# Reading the interface of a minibinder against a DUF6471 protein

The target is a DUF6471 domain-containing protein from Burkholderiaceae. Its binding site spans helices and loops that mix exposed hydrophobic side chains with charged ones.

Target sequence: MSARFQVKSTMTVDASWTRLASRAARVVLARQDMSYPQLAGELAKLGVPESARAVEAKVIRGTFRFSFFLQTLVASQAECPSRWVDVFSSPDTWEARATRVLAIELAGQPWLDWRMLSNRLEEIGVSIAVDSLQSQIDSGSFLTTLFLQCATVCHFDSILRFLDISSLNEAALAGSSIP

Starting minibinder, 74 residues: SRFERLVYREEIHEKKVEFYPFLEAAEGGDPAAARIARRLYRELMAYLDEAERRGLVSSEEAEAQRDYLREKMN

Computed backbone of the complex, before any changes:
Amino acid sequence: MSARFQVKSTMTVDASWTRLASRAARVVLARQDMSYPQLAGELAKLGVPESARAVEAKVIRGTFRFSFFLQTLVASQAECPSRWVDVFSSPDTWEARATRVLAIELAGQPWLDWRMLSNRLEEIGVSIAVDSLQSQIDSGSFLTTLFLQCATVCHFDSILRFLDISSLNEAALAGSSIP
Amino acid sequence: SRFERLVYREEIHEKKVEFYPFLEAAEGGDPAAARIARRLYRELMAYLDEAERRGLVSSEEAEAQRDYLREKMN
């Protein structure tokens, strides 16, 4: 079945959340005084060859996978939360690293299963079936917006180095699913 | 409300951030830390019970959290 269905699914992401994902990446770049041409060069060294224009468009749009956000952290030599450091030291795919980072953050609430996480997300207007949530997280294919939504409903302190809690809560309060 | 549920999640997180270091020290044999951990545990459980009564957390999630906290205190 065609990639068109996957692209259509991605295009339904709330604009508030993509704006925050873009901001998180831009905060990282600004702190490292890194231009988009410099970022593209460093990403190419990590095996991610994209033009500076394509990289800039991806960052601005905010629809990138969490694995790309992690690549941006490493490419820019940004300081990351101390709990993530060991994720980058082992040989692994970027998707597996994304899964592991999210698992590290979710381990702060070990009673929480996939259904409870899905319910919390539904409360802020994020409708995702339990099986889809688990599949995206296990494969490391999830968007940075999903990571931010989880960070909001589970209170990942690690995200606060990139975004204000008030901005995350504002996006959550703007969701449409709770009467 | 959604706002009240987000506030609940921040507050219980902060209580756990305060609690877990004392629990760890108590497990290492520090009796003063053990007394503090027991007090903070009771406060967490009471806060969780009140949040459940107010509808800020589902009964399913509240019970899972209570089970986890009870296990950690054994």

Binder helix 1 runs past the target's Leu173, Glu123, His155 and Asp157, while helix 3 faces its Trp111, Arg115, Met116 and Arg120. Nothing here is measured in the laboratory: structures and effects on binding alike are computed. Each round mutates the current lead, the best design up to that point, and is compared with it.

## Round 1

What does E10R/K16R, in helix 1, do to the starting design?

Computed binding goes up, and this variant becomes the current lead. Binder Arg10 rests against target His155, as the glutamate did. Binder Arg16 keeps the lysine's contact with target Trp111 and also reaches Gln109. Exchanging a negative charge for a positive one near target Asp157 may help, but neither mutation is tested alone.

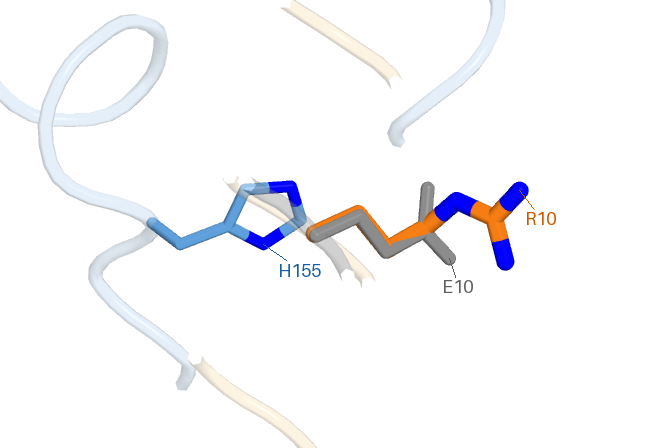
E10R beside target His155, with the old side chain gray, the new one orange and the target blue. These views use one predicted model apiece and draw its polar contacts as dashes; the text goes by what most predictions agree on, which may be fewer bonds.

## Round 2

How does R35A/E61N, spanning helices 2 and 3, fare?

It is far inferior by the score, with no reliable bound arrangement. Binder Arg35 has no lasting target contact, whereas Glu61 lies against target Met116 and forms a salt bridge with Arg120. Neutral asparagine cannot supply that charge pair, which makes E61N the likelier cause.

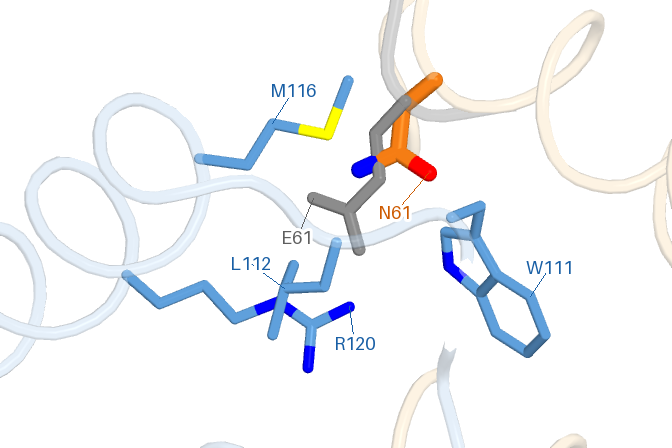
E61N among target Trp111, Leu112, Met116 and Arg120.

## Round 3

What follows from R2G/H13N/V17P/A64G?

Computed binding goes down sharply. Binder Gly2 lacks the arginine's hydrogen bonds to the backbone of target Glu123 and Ala172. Binder Asn13 trades a hydrogen bond to target Asp157 for one to the Cys154 backbone, and Gly64 gives up most of the alanine's packing against target Trp111 and Met116. Proline and glycine also tend to destabilize helices, so the damage may have several sources.

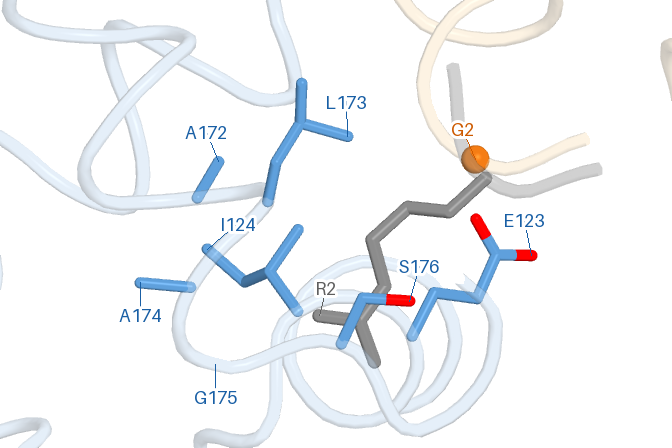
R2G near target Glu123, Ile124, Ala172 and Leu173.

## Round 4

Is R5K/E61W expected to help or hurt?

It is expected to hurt badly, and the binder cannot be placed with confidence. In the current lead, Arg5 forms a salt bridge with target Glu123, and Glu61 forms one with target Arg120. Lysine preserves the first charge, but tryptophan replaces the second with a bulky neutral ring, plausibly the more disruptive change.

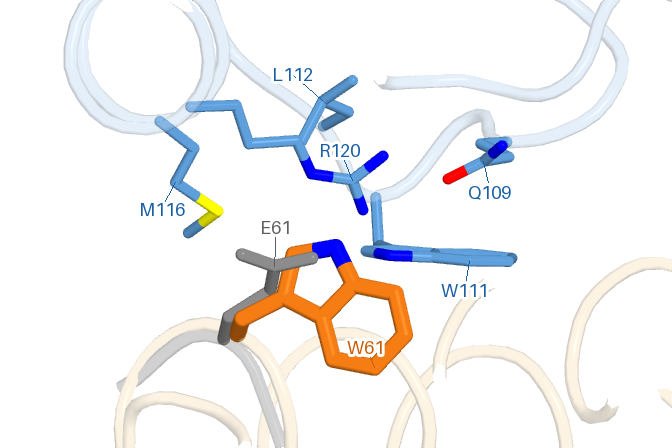
E61W, overlaid on the current lead's pose, near target Trp111, Met116 and Arg120.

## Round 5

Where does F3W/R5L/Y20Q/Y68M stand against the current lead?

It is inferior by the score. Binder Trp3 still meets target Leu173, but Leu5 can only touch target Glu123, with which the arginine formed a salt bridge. Binder Gln20 loses the tyrosine's faint contacts, and Met68 keeps target Pro110 while leaving Trp111. New contacts elsewhere, including a hydrogen bond from binder Glu61 to Trp111, apparently do not compensate.

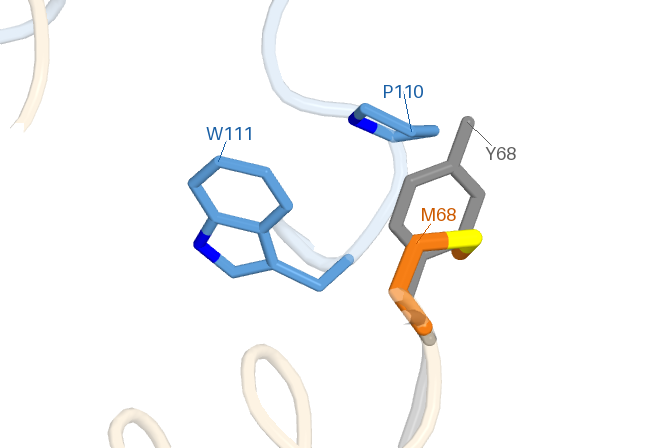
Y68M beside target Pro110 and Trp111.

## Round 6

What happens when helix 1 takes R5D/H13N?

The pair is computed to be strongly unfavorable and yields no dependable complex. Aspartate at binder position 5 would face target Glu123 with a like charge, probably turning attraction into repulsion. Binder His13, which lies against target His155 and hydrogen-bonds to Asp157, is removed too, so either mutation could contribute.

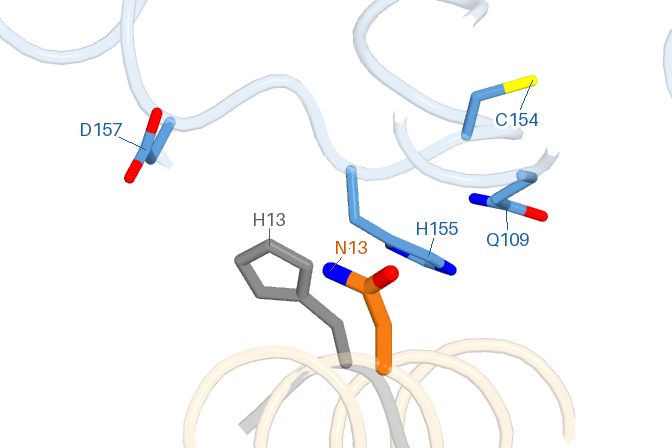
H13N among target Gln109, Cys154, His155 and Asp157.

## Round 7

Which way, if any, does R2Y/Y20L move computed binding?

Computed binding goes down. Binder Tyr2 settles against target Glu123, Ile124 and Ser176, but makes none of the arginine's hydrogen bonds to the target backbone. Binder Leu20 loses the tyrosine's light touch on target Gly108 and Trp111. One reading is that ring packing is a poor substitute for hydrogen bonding at position 2.

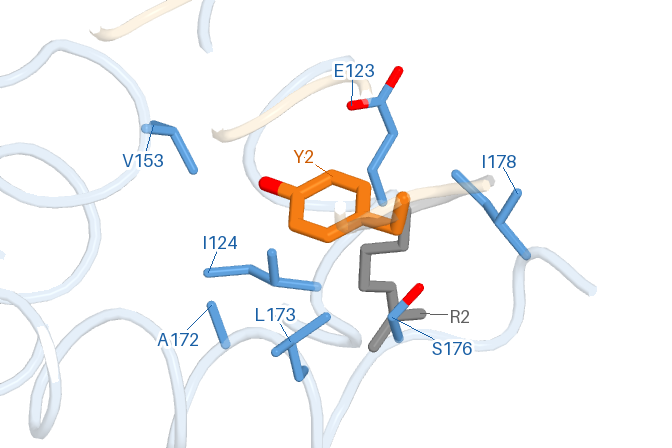
R2Y near target Glu123, Ile124, Leu173 and Ser176.

## Round 8

What is the effect of R9W/Y68M?

The variant is about level by the score, so the current lead stays. Binder Arg9 pairs with target Glu123 but also sits close to the positive Arg120. Tryptophan gives up both attraction and repulsion, and lies across target Arg120, Glu123, Ile124 and Val153, which may be an even trade. Here binder Met68 retains both target Pro110 and Trp111.

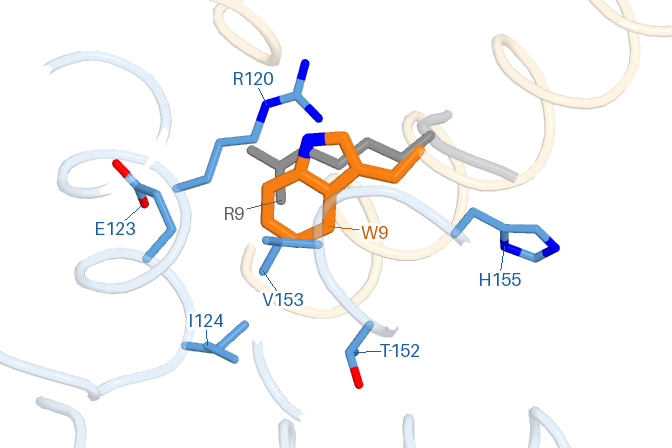
R9W among target Arg120, Glu123, Ile124 and Val153.

## Round 9

How does the design respond to F3K/R16L?

Computed binding is essentially unchanged, and neither mutation is kept. Binder Lys3 touches target Leu173 as the phenylalanine did, presumably through its hydrocarbon stem. Binder Leu16 holds target Trp111 but loses Gln109. Elsewhere, binder Tyr20 gains a hydrogen bond to the target Gly108 backbone, while Arg2 loses its bond to target Ala172. Positions 3 and 16 seem tolerant, although opposing effects could cancel.

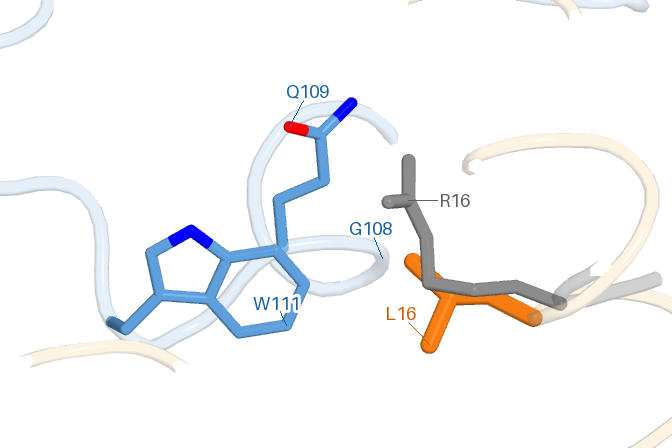
R16L beside target Gly108, Gln109 and Trp111.

## Round 10

What comes of H13L/R16A/A32E/E61D, spread over the three helices?

This set is expected to hurt greatly. Binder Leu13 leaves target His155 and Asp157 for Gln109, and Ala16 no longer reaches target Trp111. Binder position 32 stays clear of the target. Binder Asp61 retains the salt bridge with target Arg120 and hydrogen-bonds to Trp111, but loses Met116. Preserving that charge pair is evidently not enough amid these other changes.

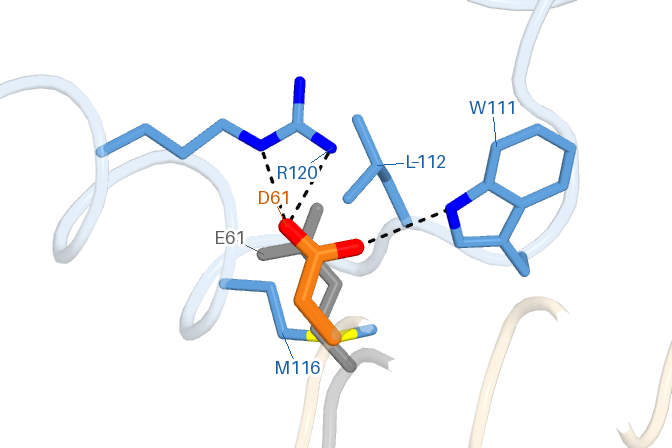
E61D among target Trp111, Leu112, Met116 and Arg120.

## Round 11

How does R16Q/E60D compare with the current lead?

It is computed to be unfavorable. Binder Gln16 keeps target Trp111 but not Gln109. The shorter Asp60 of the binder still pairs with target Arg115 and is no longer close to Asp113, but loses its packing against Met116. Since round 9 drops Gln109 at no net cost, the Met116 contact is the more plausible explanation.

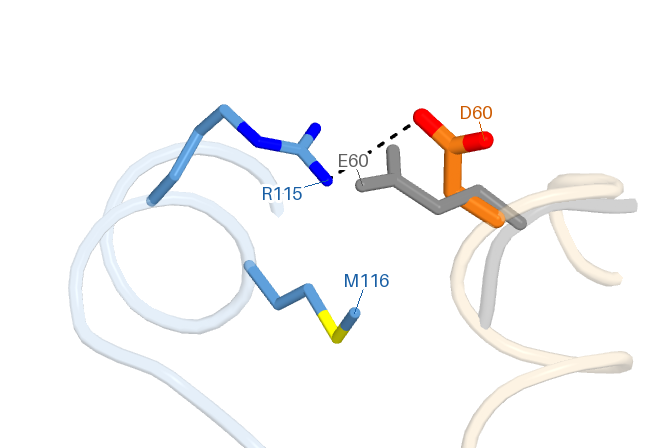
E60D beside target Arg115 and Met116.

## Round 12

What do the two aspartates of R2D/Q65D bring?

Computed binding goes down steeply, and no trustworthy placement emerges. Unlike binder Arg2, aspartate has no side-chain donor for the backbone carbonyls of target Glu123 and Ala172. In helix 3, replacing Gln65 would put a charge against the ring of target Trp111. Both explanations are inferred from the old contacts alone.

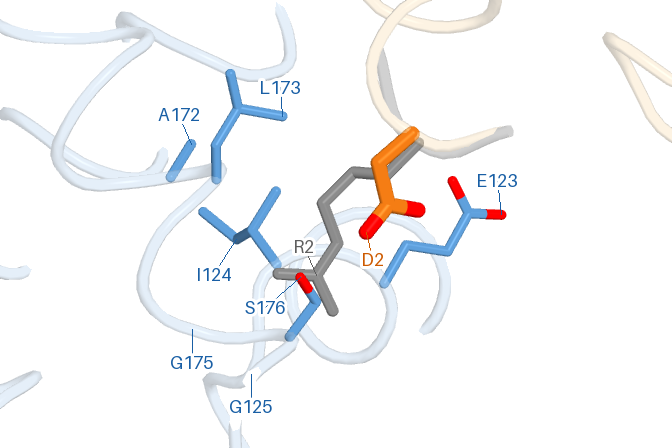
R2D, overlaid on the current lead's pose, near target Glu123, Ile124, Ala172 and Leu173.

## Round 13

How does F3L/E18A/Y47L/S58P fare?

It is superior by the score, and all four mutations pass into the current lead. Binder Leu3 keeps the contact with target Leu173, Ala18 and Leu47 lie off the interface, and Pro58, in a binder loop, only grazes target Glu123.

Other contacts shift: binder Arg10 reaches target Ile165, His13 hydrogen-bonds to the target His155 backbone, and Glu61 adds packing against target Arg120. Some packing is lost, including that of binder Leu6 against Leu173. The binder may be seated differently, but the contacts do not reveal which mutation is responsible.

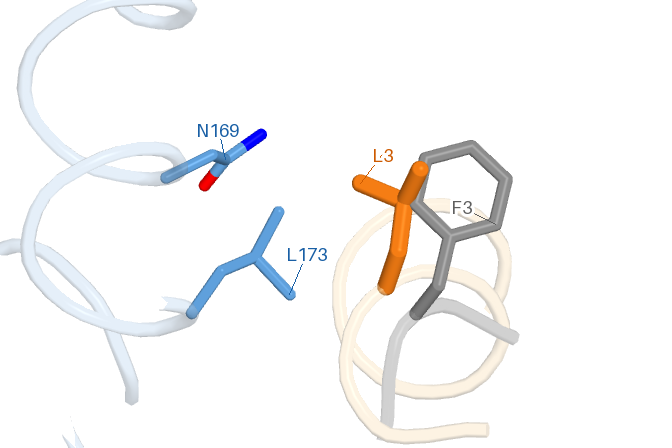
F3L beside target Asn169 and Leu173.

## Round 14

What happens with R10Y/E61L?

The result is far inferior by the score, and its bound geometry is uncertain. In the current lead, Arg10 touches target His155 and Ile165 and forms a salt bridge with Asp157, while binder Glu61 pairs with target Arg120. The uncharged replacements remove a salt bridge from each contacting helix, which may explain the drop.

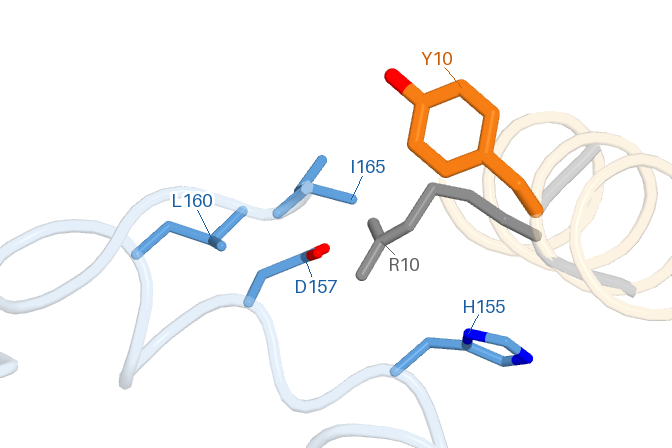
R10Y, overlaid on the current lead's pose, near target His155, Asp157, Leu160 and Ile165.

## Round 15

Where does R2Y/R5N/E60D/E61F leave the design?

It is computed to be highly unfavorable, with no credible complex, and is set aside. Binder Arg5 only brushes target Glu123 in the current lead. Likelier losses are binder Arg2's hydrogen bonds, Glu61's salt bridge with target Arg120, and the packing of both glutamates against target Met116.

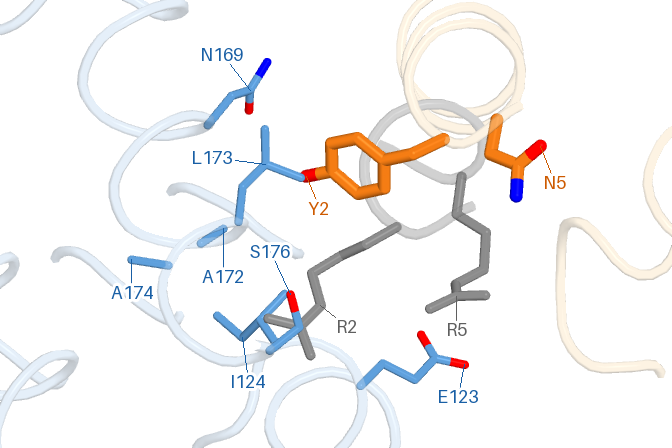
R2Y/R5N, overlaid on the current lead's pose, near target Glu123, Ile124, Ala172 and Leu173.

## What this target wants from a binder

The best design overall comes from round 13. It carries F3L/E10R/K16R/E18A/Y47L/S58P, is far superior to the start by the score, and has a confidently predicted interface.

Final sequence: SRLERLVYRREIHEKRVAFYPFLEAAEGGDPAAARIARRLYRELMALLDEAERRGLVPSEEAEAQRDYLREKMN

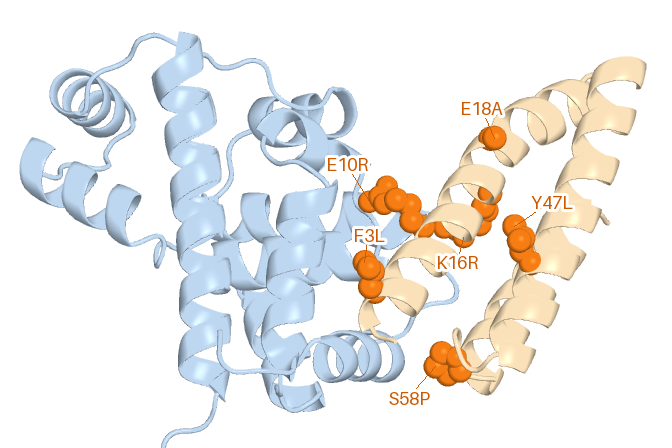
The final complex, with the target pale blue, the binder pale orange and side chains that differ from the start as orange spheres.

On binder helix 1, the predictions favor hydrogen-bond donors and positive charge: Arg2 for the backbone of target Glu123 and Ala172, and Arg10 and His13 for target His155 and Asp157. Other binder positions look more flexible. Position 3 reaches target Leu173 with varied side chains, position 9 accepts arginine or tryptophan beside target Glu123, and position 16 accepts arginine or leucine against target Trp111.

On helix 3, they favor glutamates at 60 and 61, long enough to pair with target Arg115 and Arg120 while lying against Met116. Binder Ala64, Gln65 and Tyr68 supply uncharged packing around target Trp111.

The predictions argue most consistently against replacing binder Glu61, as every variant that does so fares far worse. They also disfavor replacing Arg2, Arg5 or His13, placing acids at 2, 5 or 65, and putting glycine or proline in the contacting helices. Because these mutations always arrive with others, each preference is an inference from the pattern across rounds.